User: The target is DNA-directed RNA polymerase subunit Rpo4 from a Candidatus Woesearchaeota archaeon.

Target sequence: MPIIKVINEKPIALVELKQRLEEVNKRDSELNHRSKRVKEYLDQFVQIKPSEAEKIKEKLNKLEISKLKEKHITKIIDLNPRDMDNLKSILTGESLTLKPEELTKIFGAIKES

Starting binder: NSEENEIALQAAKTFVDNFTTQKSIKNLRFMVRELRKFPDDPEVQAVADVAQTKLEEVEAEAAAQ

Predicted structure:
Amino acid sequence: MPIIKVINEKPIALVELKQRLEEVNKRDSELNHRSKRVKEYLDQFVQIKPSEAEKIKEKLNKLEISKLKEKHITKIIDLNPRDMDNLKSILTGESLTLKPEELTKIFGAIKES
Amino acid sequence: NSEENEIALQAAKTFVDNFTTQKSIKNLRFMVRELRKFPDDPEVQAVADVAQTKLEEVEAEAAAQ
Repeated sequence: MPIIKVINEKPIALVELKQRLEEVNKRDSELNHRSKRVKEYLDQFVQIKPSEAEKIKEKLNKLEISKLKEKHITKIIDLNPRDMDNLKSILTGESLTLKPEELTKIFGAIKES
Repeated sequence: NSEENEIALQAAKTFVDNFTTQKSIKNLRFMVRELRKFPDDPEVQAVADVAQTKLEEVEAEAAAQ
């Protein structure tokens, strides 16, 4: 397998991409111009700590909502819905309709972080 | 190096997808503008083209409302 991954369907949260870029910067003591700009955007748009994101992912997986897939969890983490309507809108944009009680459980997991 | 470029490209794709979900005209315009700054990179320009298409769709949807 090449060092750079082949096509991968597993979604990657922005916080993970931010971590990877920070690791490259530390390892190489520099980033190219494009990567520096991307790092600026990641710093601006991604405020969640990696540990907080992992807790949310863990809690959401524990809910065992069969229709809620890893791609939905990643988008929830990235978009950080502020209220139930926002959460519903995000999931509707992914063509996912959940029961009200399921939405309440998801939002509760986000707030506990 | 190729690792940095891969991370940057994936982040750009993710930003465009997220801003599309949010229907954010402002942020999609921002992405198009920033991605067009790298005209010699065909992979970056492919993402810019997607961002432009999504921007036009969101603008058309907003105009129809």

Expert: All structures and binding effects here are predicted, not measured.

User: The first trial is N18T/N27D. Binder N18 hydrogen-bonds to target D78 and touches L79, while binder N27 grazes target F45. What's the likely effect?

Expert: Likely a large loss in binding. T18 meets target L14 and L79 but drops the D78 bond, perhaps being too short. D27 finds no lasting partner.

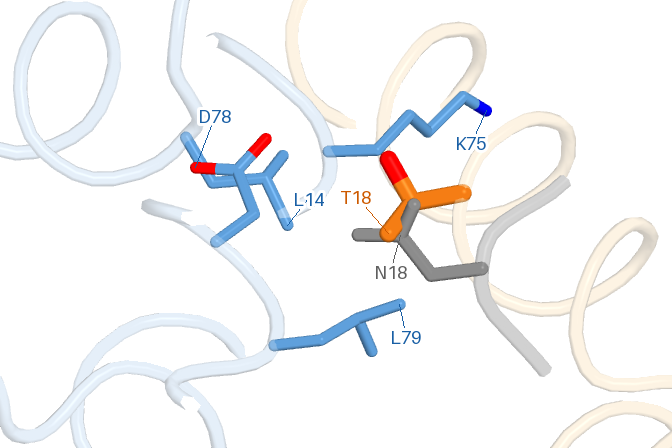
N18T near target L14, K75, D78 and L79, with old side chains gray, new ones orange and target residues blue. Throughout, dashed lines are the polar contacts of just the one model drawn; the description keeps to bonds found in a majority of the models.

User: Binder F15 nestles among target L14, Y41, L42 and F45, and binder Q22 touches target L79. What does F15D/Q22F do to binding?

Expert: Decline, predicted to be steep. F22 adds target N86 and I90, but D15 keeps only L14. A small, charged side chain probably suits this hydrophobic patch poorly.

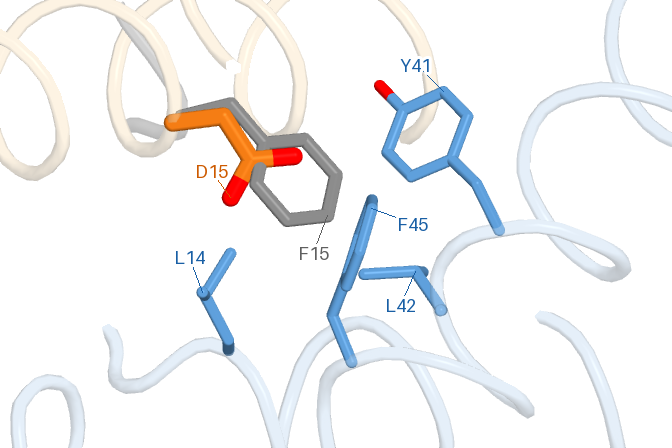
F15D beside target L14, Y41, L42 and F45.

User: Binder Q10 rests on target L17, and binder T14 on target L14. Would I regret ordering Q10R/T14S?

Expert: No, predicted binding improves, and this becomes the reference. S14 keeps its contact, while R10 adds target I12. Arginine's reach may help, though the trial cannot separate the replacements.

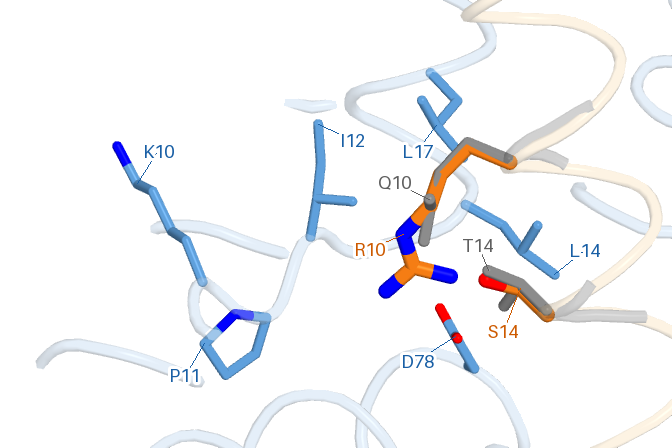
Q10R/T14S near target I12, L14 and L17.

User: Binder E4 hydrogen-bonds to target N32 and S35, and binder S14 touches target L14. Does E4Y/S14E gain or lose affinity?

Expert: It is predicted to lose a great deal. Y4 bonds to the backbone of target V24 and E30 instead, and E14 lies near target D78. The lost bonds and repulsion between acids could both contribute.

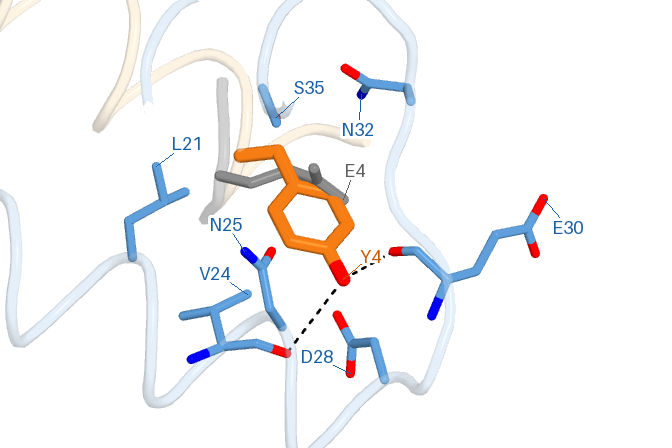
E4Y near target V24, E30, N32 and S35.

User: Binder E34 pairs with target R37 and hydrogen-bonds to Y41, while binder D41 pairs with target R34. True or false: E34D/D41Y weakens binding.

Expert: True, and greatly, by prediction. The shorter D34 merely touches target Y41, and binder Y41 contacts target R34 and bonds to its backbone. Both salt bridges vanish, a plausible cause.

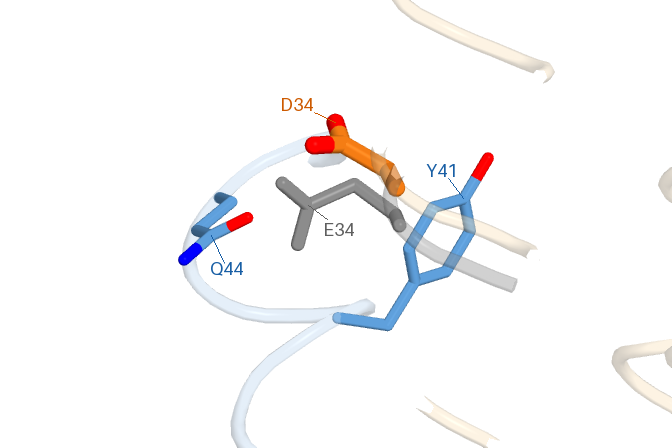
E34D near target Y41 and Q44, with the old binder overlaid on the new pose.

User: Binder Q22 touches target L79, and binder F38 lies against target H33 and R34. Would Q22E/F38R compromise the hold?

Expert: Yes, likely severely. No reliable bound arrangement emerges, so new contacts are unknown. R38 might be repelled by the target's nearby arginines.

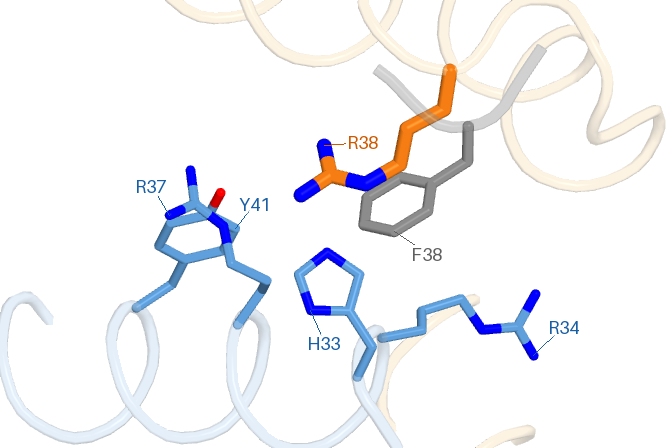
F38R overlaid on the reference pose, near target H33, R34 and R37.

User: Binder E4 bonds to target N32 and S35, and binder R10 touches target I12 and L17. What should I expect from E4Y/R10Y?

Expert: Much weaker predicted binding, with no trustworthy pose to explain it. Y4 has now fared badly in different pairings, which casts suspicion on it.

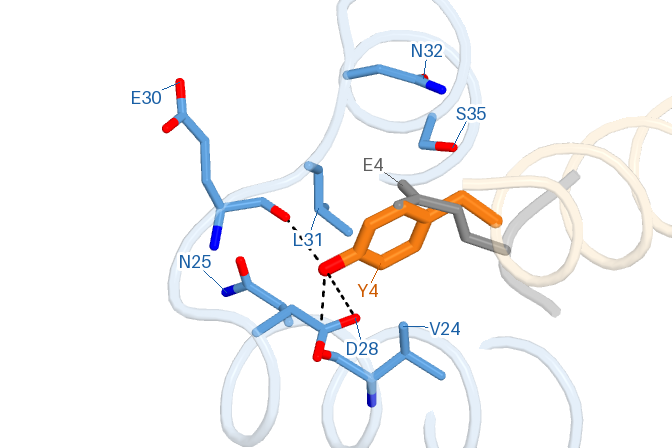
E4Y near target D28, L31, N32 and S35.

User: Binder N5 hydrogen-bonds to target N32, and binder F15 fills the patch around target L42. What's the verdict on N5K/F15Y?

Expert: Decline, and a large one in the prediction. Y15 keeps the ring contacts and bonds to target L42's backbone, but binder F19 leaves target F45. K5 loses the N32 bond and places positive charge beside target R34, which may be costly.

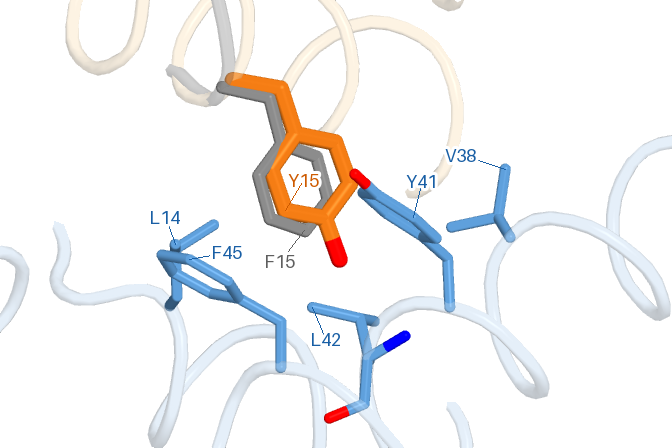
F15Y among target L14, Y41, L42 and F45.

User: Binder N5 contacts target N32 and R34, and binder F19 leans on target F45. Is N5Y/F19L an order I'd regret?

Expert: Probably, since predicted binding falls sharply. The binder's placement is too uncertain for contacts to explain why.

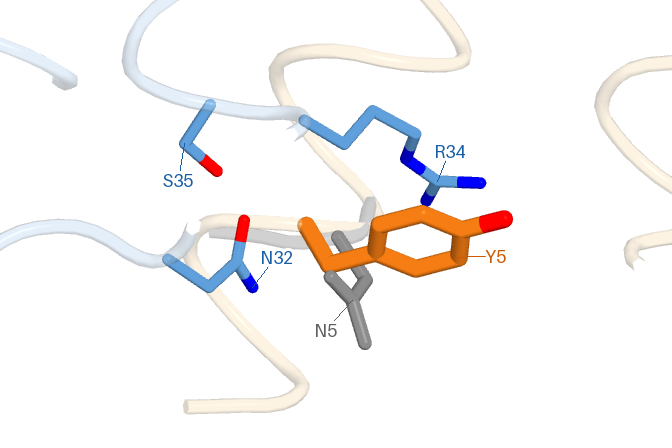
N5Y overlaid on the reference pose, near target N32, R34 and S35.

User: Binder A8 touches target R34 and V38, and binder V44 also touches R34. Does affinity rise or fall with A8S/V44E?

Expert: It is predicted to rise, and both replacements enter the reference. S8 hydrogen-bonds to target S35, and E44 forms a salt bridge with target R34. Either polar pairing could help.

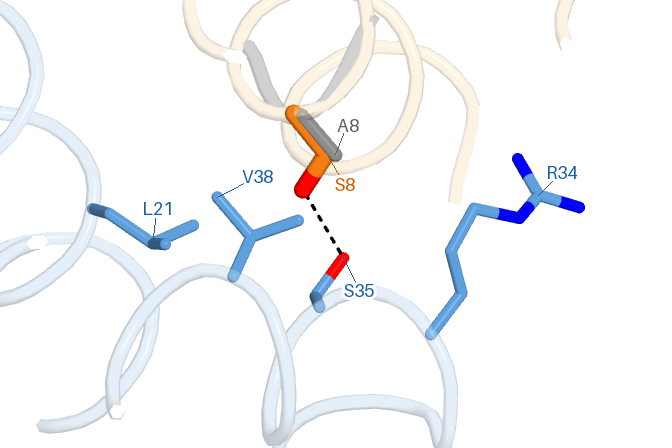
A8S near target R34, S35 and V38.

User: Binder N1 hydrogen-bonds to target D28, and binder N27 now rests on target F45. True or false: N1D/N27H makes a weaker binder.

Expert: True, much weaker in the prediction. H27 keeps F45, but D1 loses the bond, possibly repelled by target D28. Binder T21 also loses target K75 and L79.

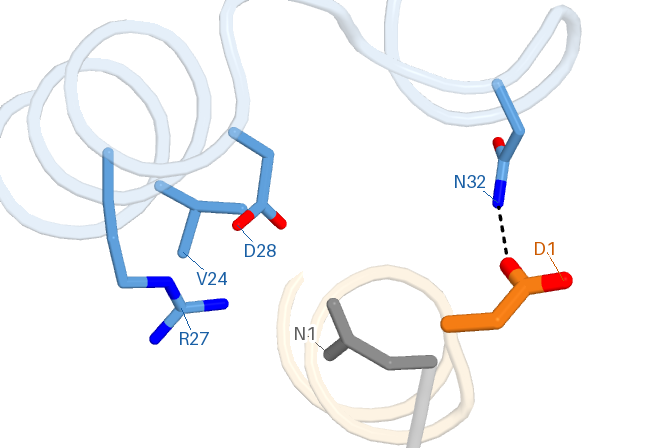
N1D near target R27, D28 and N32.

User: Binder F15 and F19 both touch target F45, with F15 also reaching L14, Y41 and L42. Would F15I/F19L loosen the hold?

Expert: Yes, probably a lot. I15 retains only target L14 and F45, and L19 just brushes F45. Hydrophobicity alone seems insufficient without the broad rings.

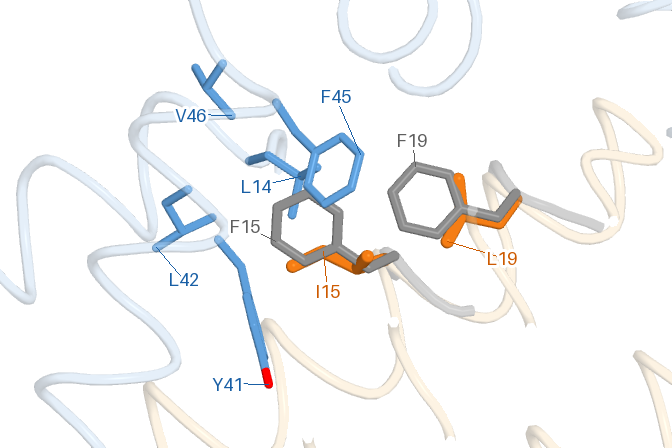
F15I/F19L beside target L14, Y41, L42 and F45.

User: Binder A11 touches target L42, and binder F19 touches target F45. What's the likely effect of A11V/F19H?

Expert: Likely a major loss. H19 keeps F45 and V11 adds target L17 and V38, yet binder N5 and S8 lose hydrogen bonds. Valine may nudge the helix, or histidine may be too polar.

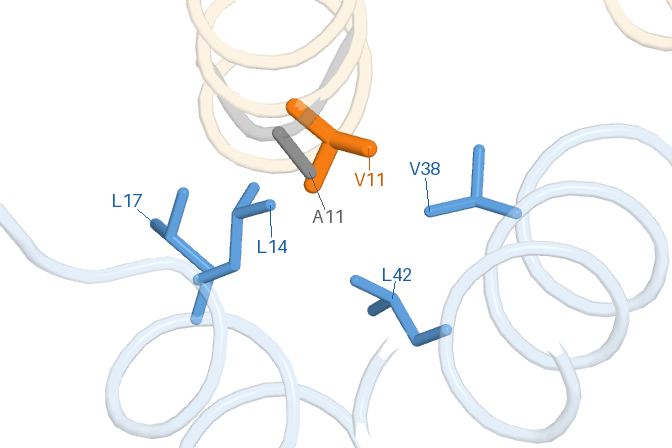
A11V among target L14, L17, V38 and L42.

User: Binder R10 now pairs with target E9 and touches L17, while binder E44 pairs with target R34. What change does R10K/E44V bring?

Expert: None to speak of in predicted binding, so the reference stays. K10 and V44 still touch target L17 and R34, respectively, but both salt bridges go, as does binder S8's bond to target S35. These seem dispensable, or offset by new bonds from binder N5 and S8 to R34.

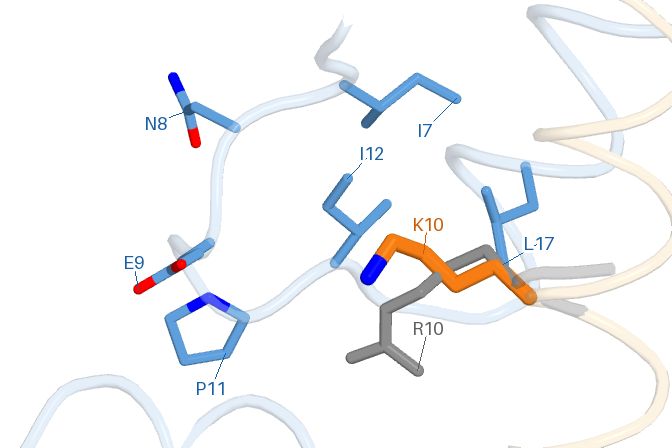
R10K near target E9, I12 and L17.

User: Binder E4 bonds to target N32 and S35, and binder Q22 touches target L79. Would I regret E4V/Q22Y?

Expert: Probably, as predicted binding is far worse. Y22 bonds to target L79's backbone, but V4 only touches S35, and binder N5, S8 and N18 lose bonds too. Glutamate may anchor this end of the helix.

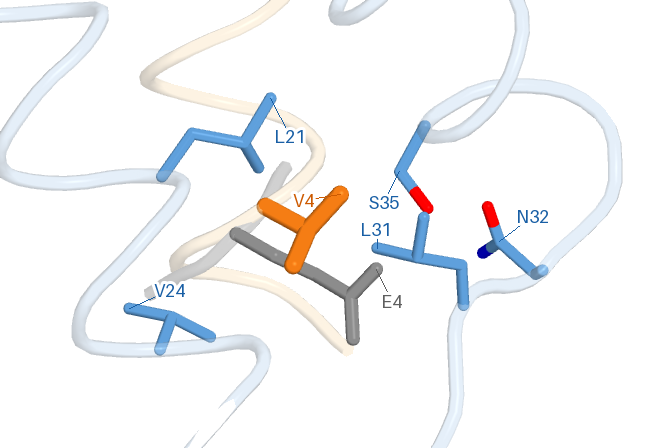
E4V near target L31, N32 and S35.

User: Binder L9 has no stable target contact, and binder A12 grazes target Y41. Does L9I/A12L gain or lose affinity?

Expert: It gains predicted affinity and becomes the reference. I9 meets target R34, L12 covers target V38 and Y41, and binder E43 pairs with R34. The pair probably fills unused space.

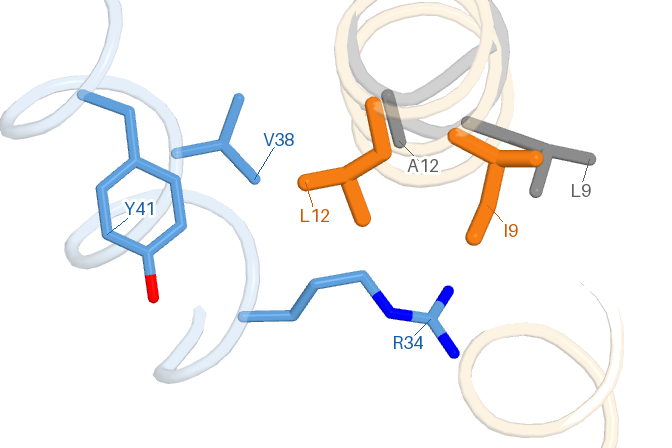
L9I/A12L beside target R34, V38 and Y41.

User: Which design is best overall?

Expert: This last one, predicted to bind far better than the start. It carries A8S/L9I/Q10R/A12L/T14S/V44E.

Final binder: NSEENEISIRALKSFVDNFTTQKSIKNLRFMVRELRKFPDDPEEQAVADVAQTKLEEVEAEAAAQ

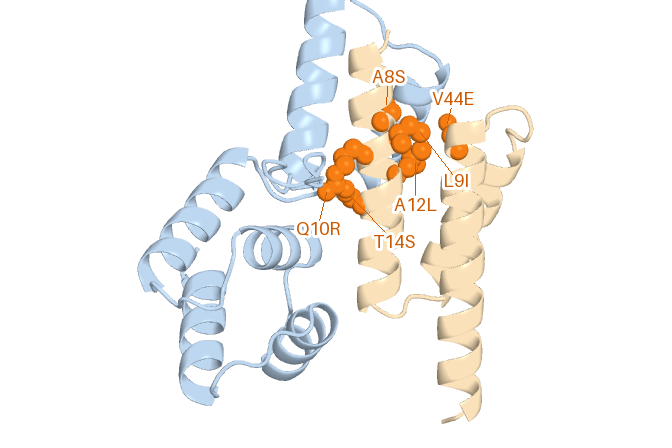
The final complex, with the target pale blue, the binder pale orange and replaced side chains as orange spheres.

User: What does this target want from a binder?

Expert: Replacements came in pairs, so individual preferences are inferences. The predictions favor a hydrophobic core on the binder's first helix: phenylalanine at 15 and 19 against the patch around target F45, I7 against target L17 and L21, and aliphatic side chains at 9 and 12.

Around it, they favor hydrogen bonds from binder N1 to target D28, E4 and N5 to target N32, and N18 to target D78. Serine fits binder positions 8 and 14, and arginine or lysine fits 10. Acidic binder residues suit target R34, though the one at 44 appears optional.

They disfavor shrinking or charging the aromatic core, tyrosine or valine at binder position 4, acids facing target D28 or D78 from positions 1 or 14, and added positive charge near target R34.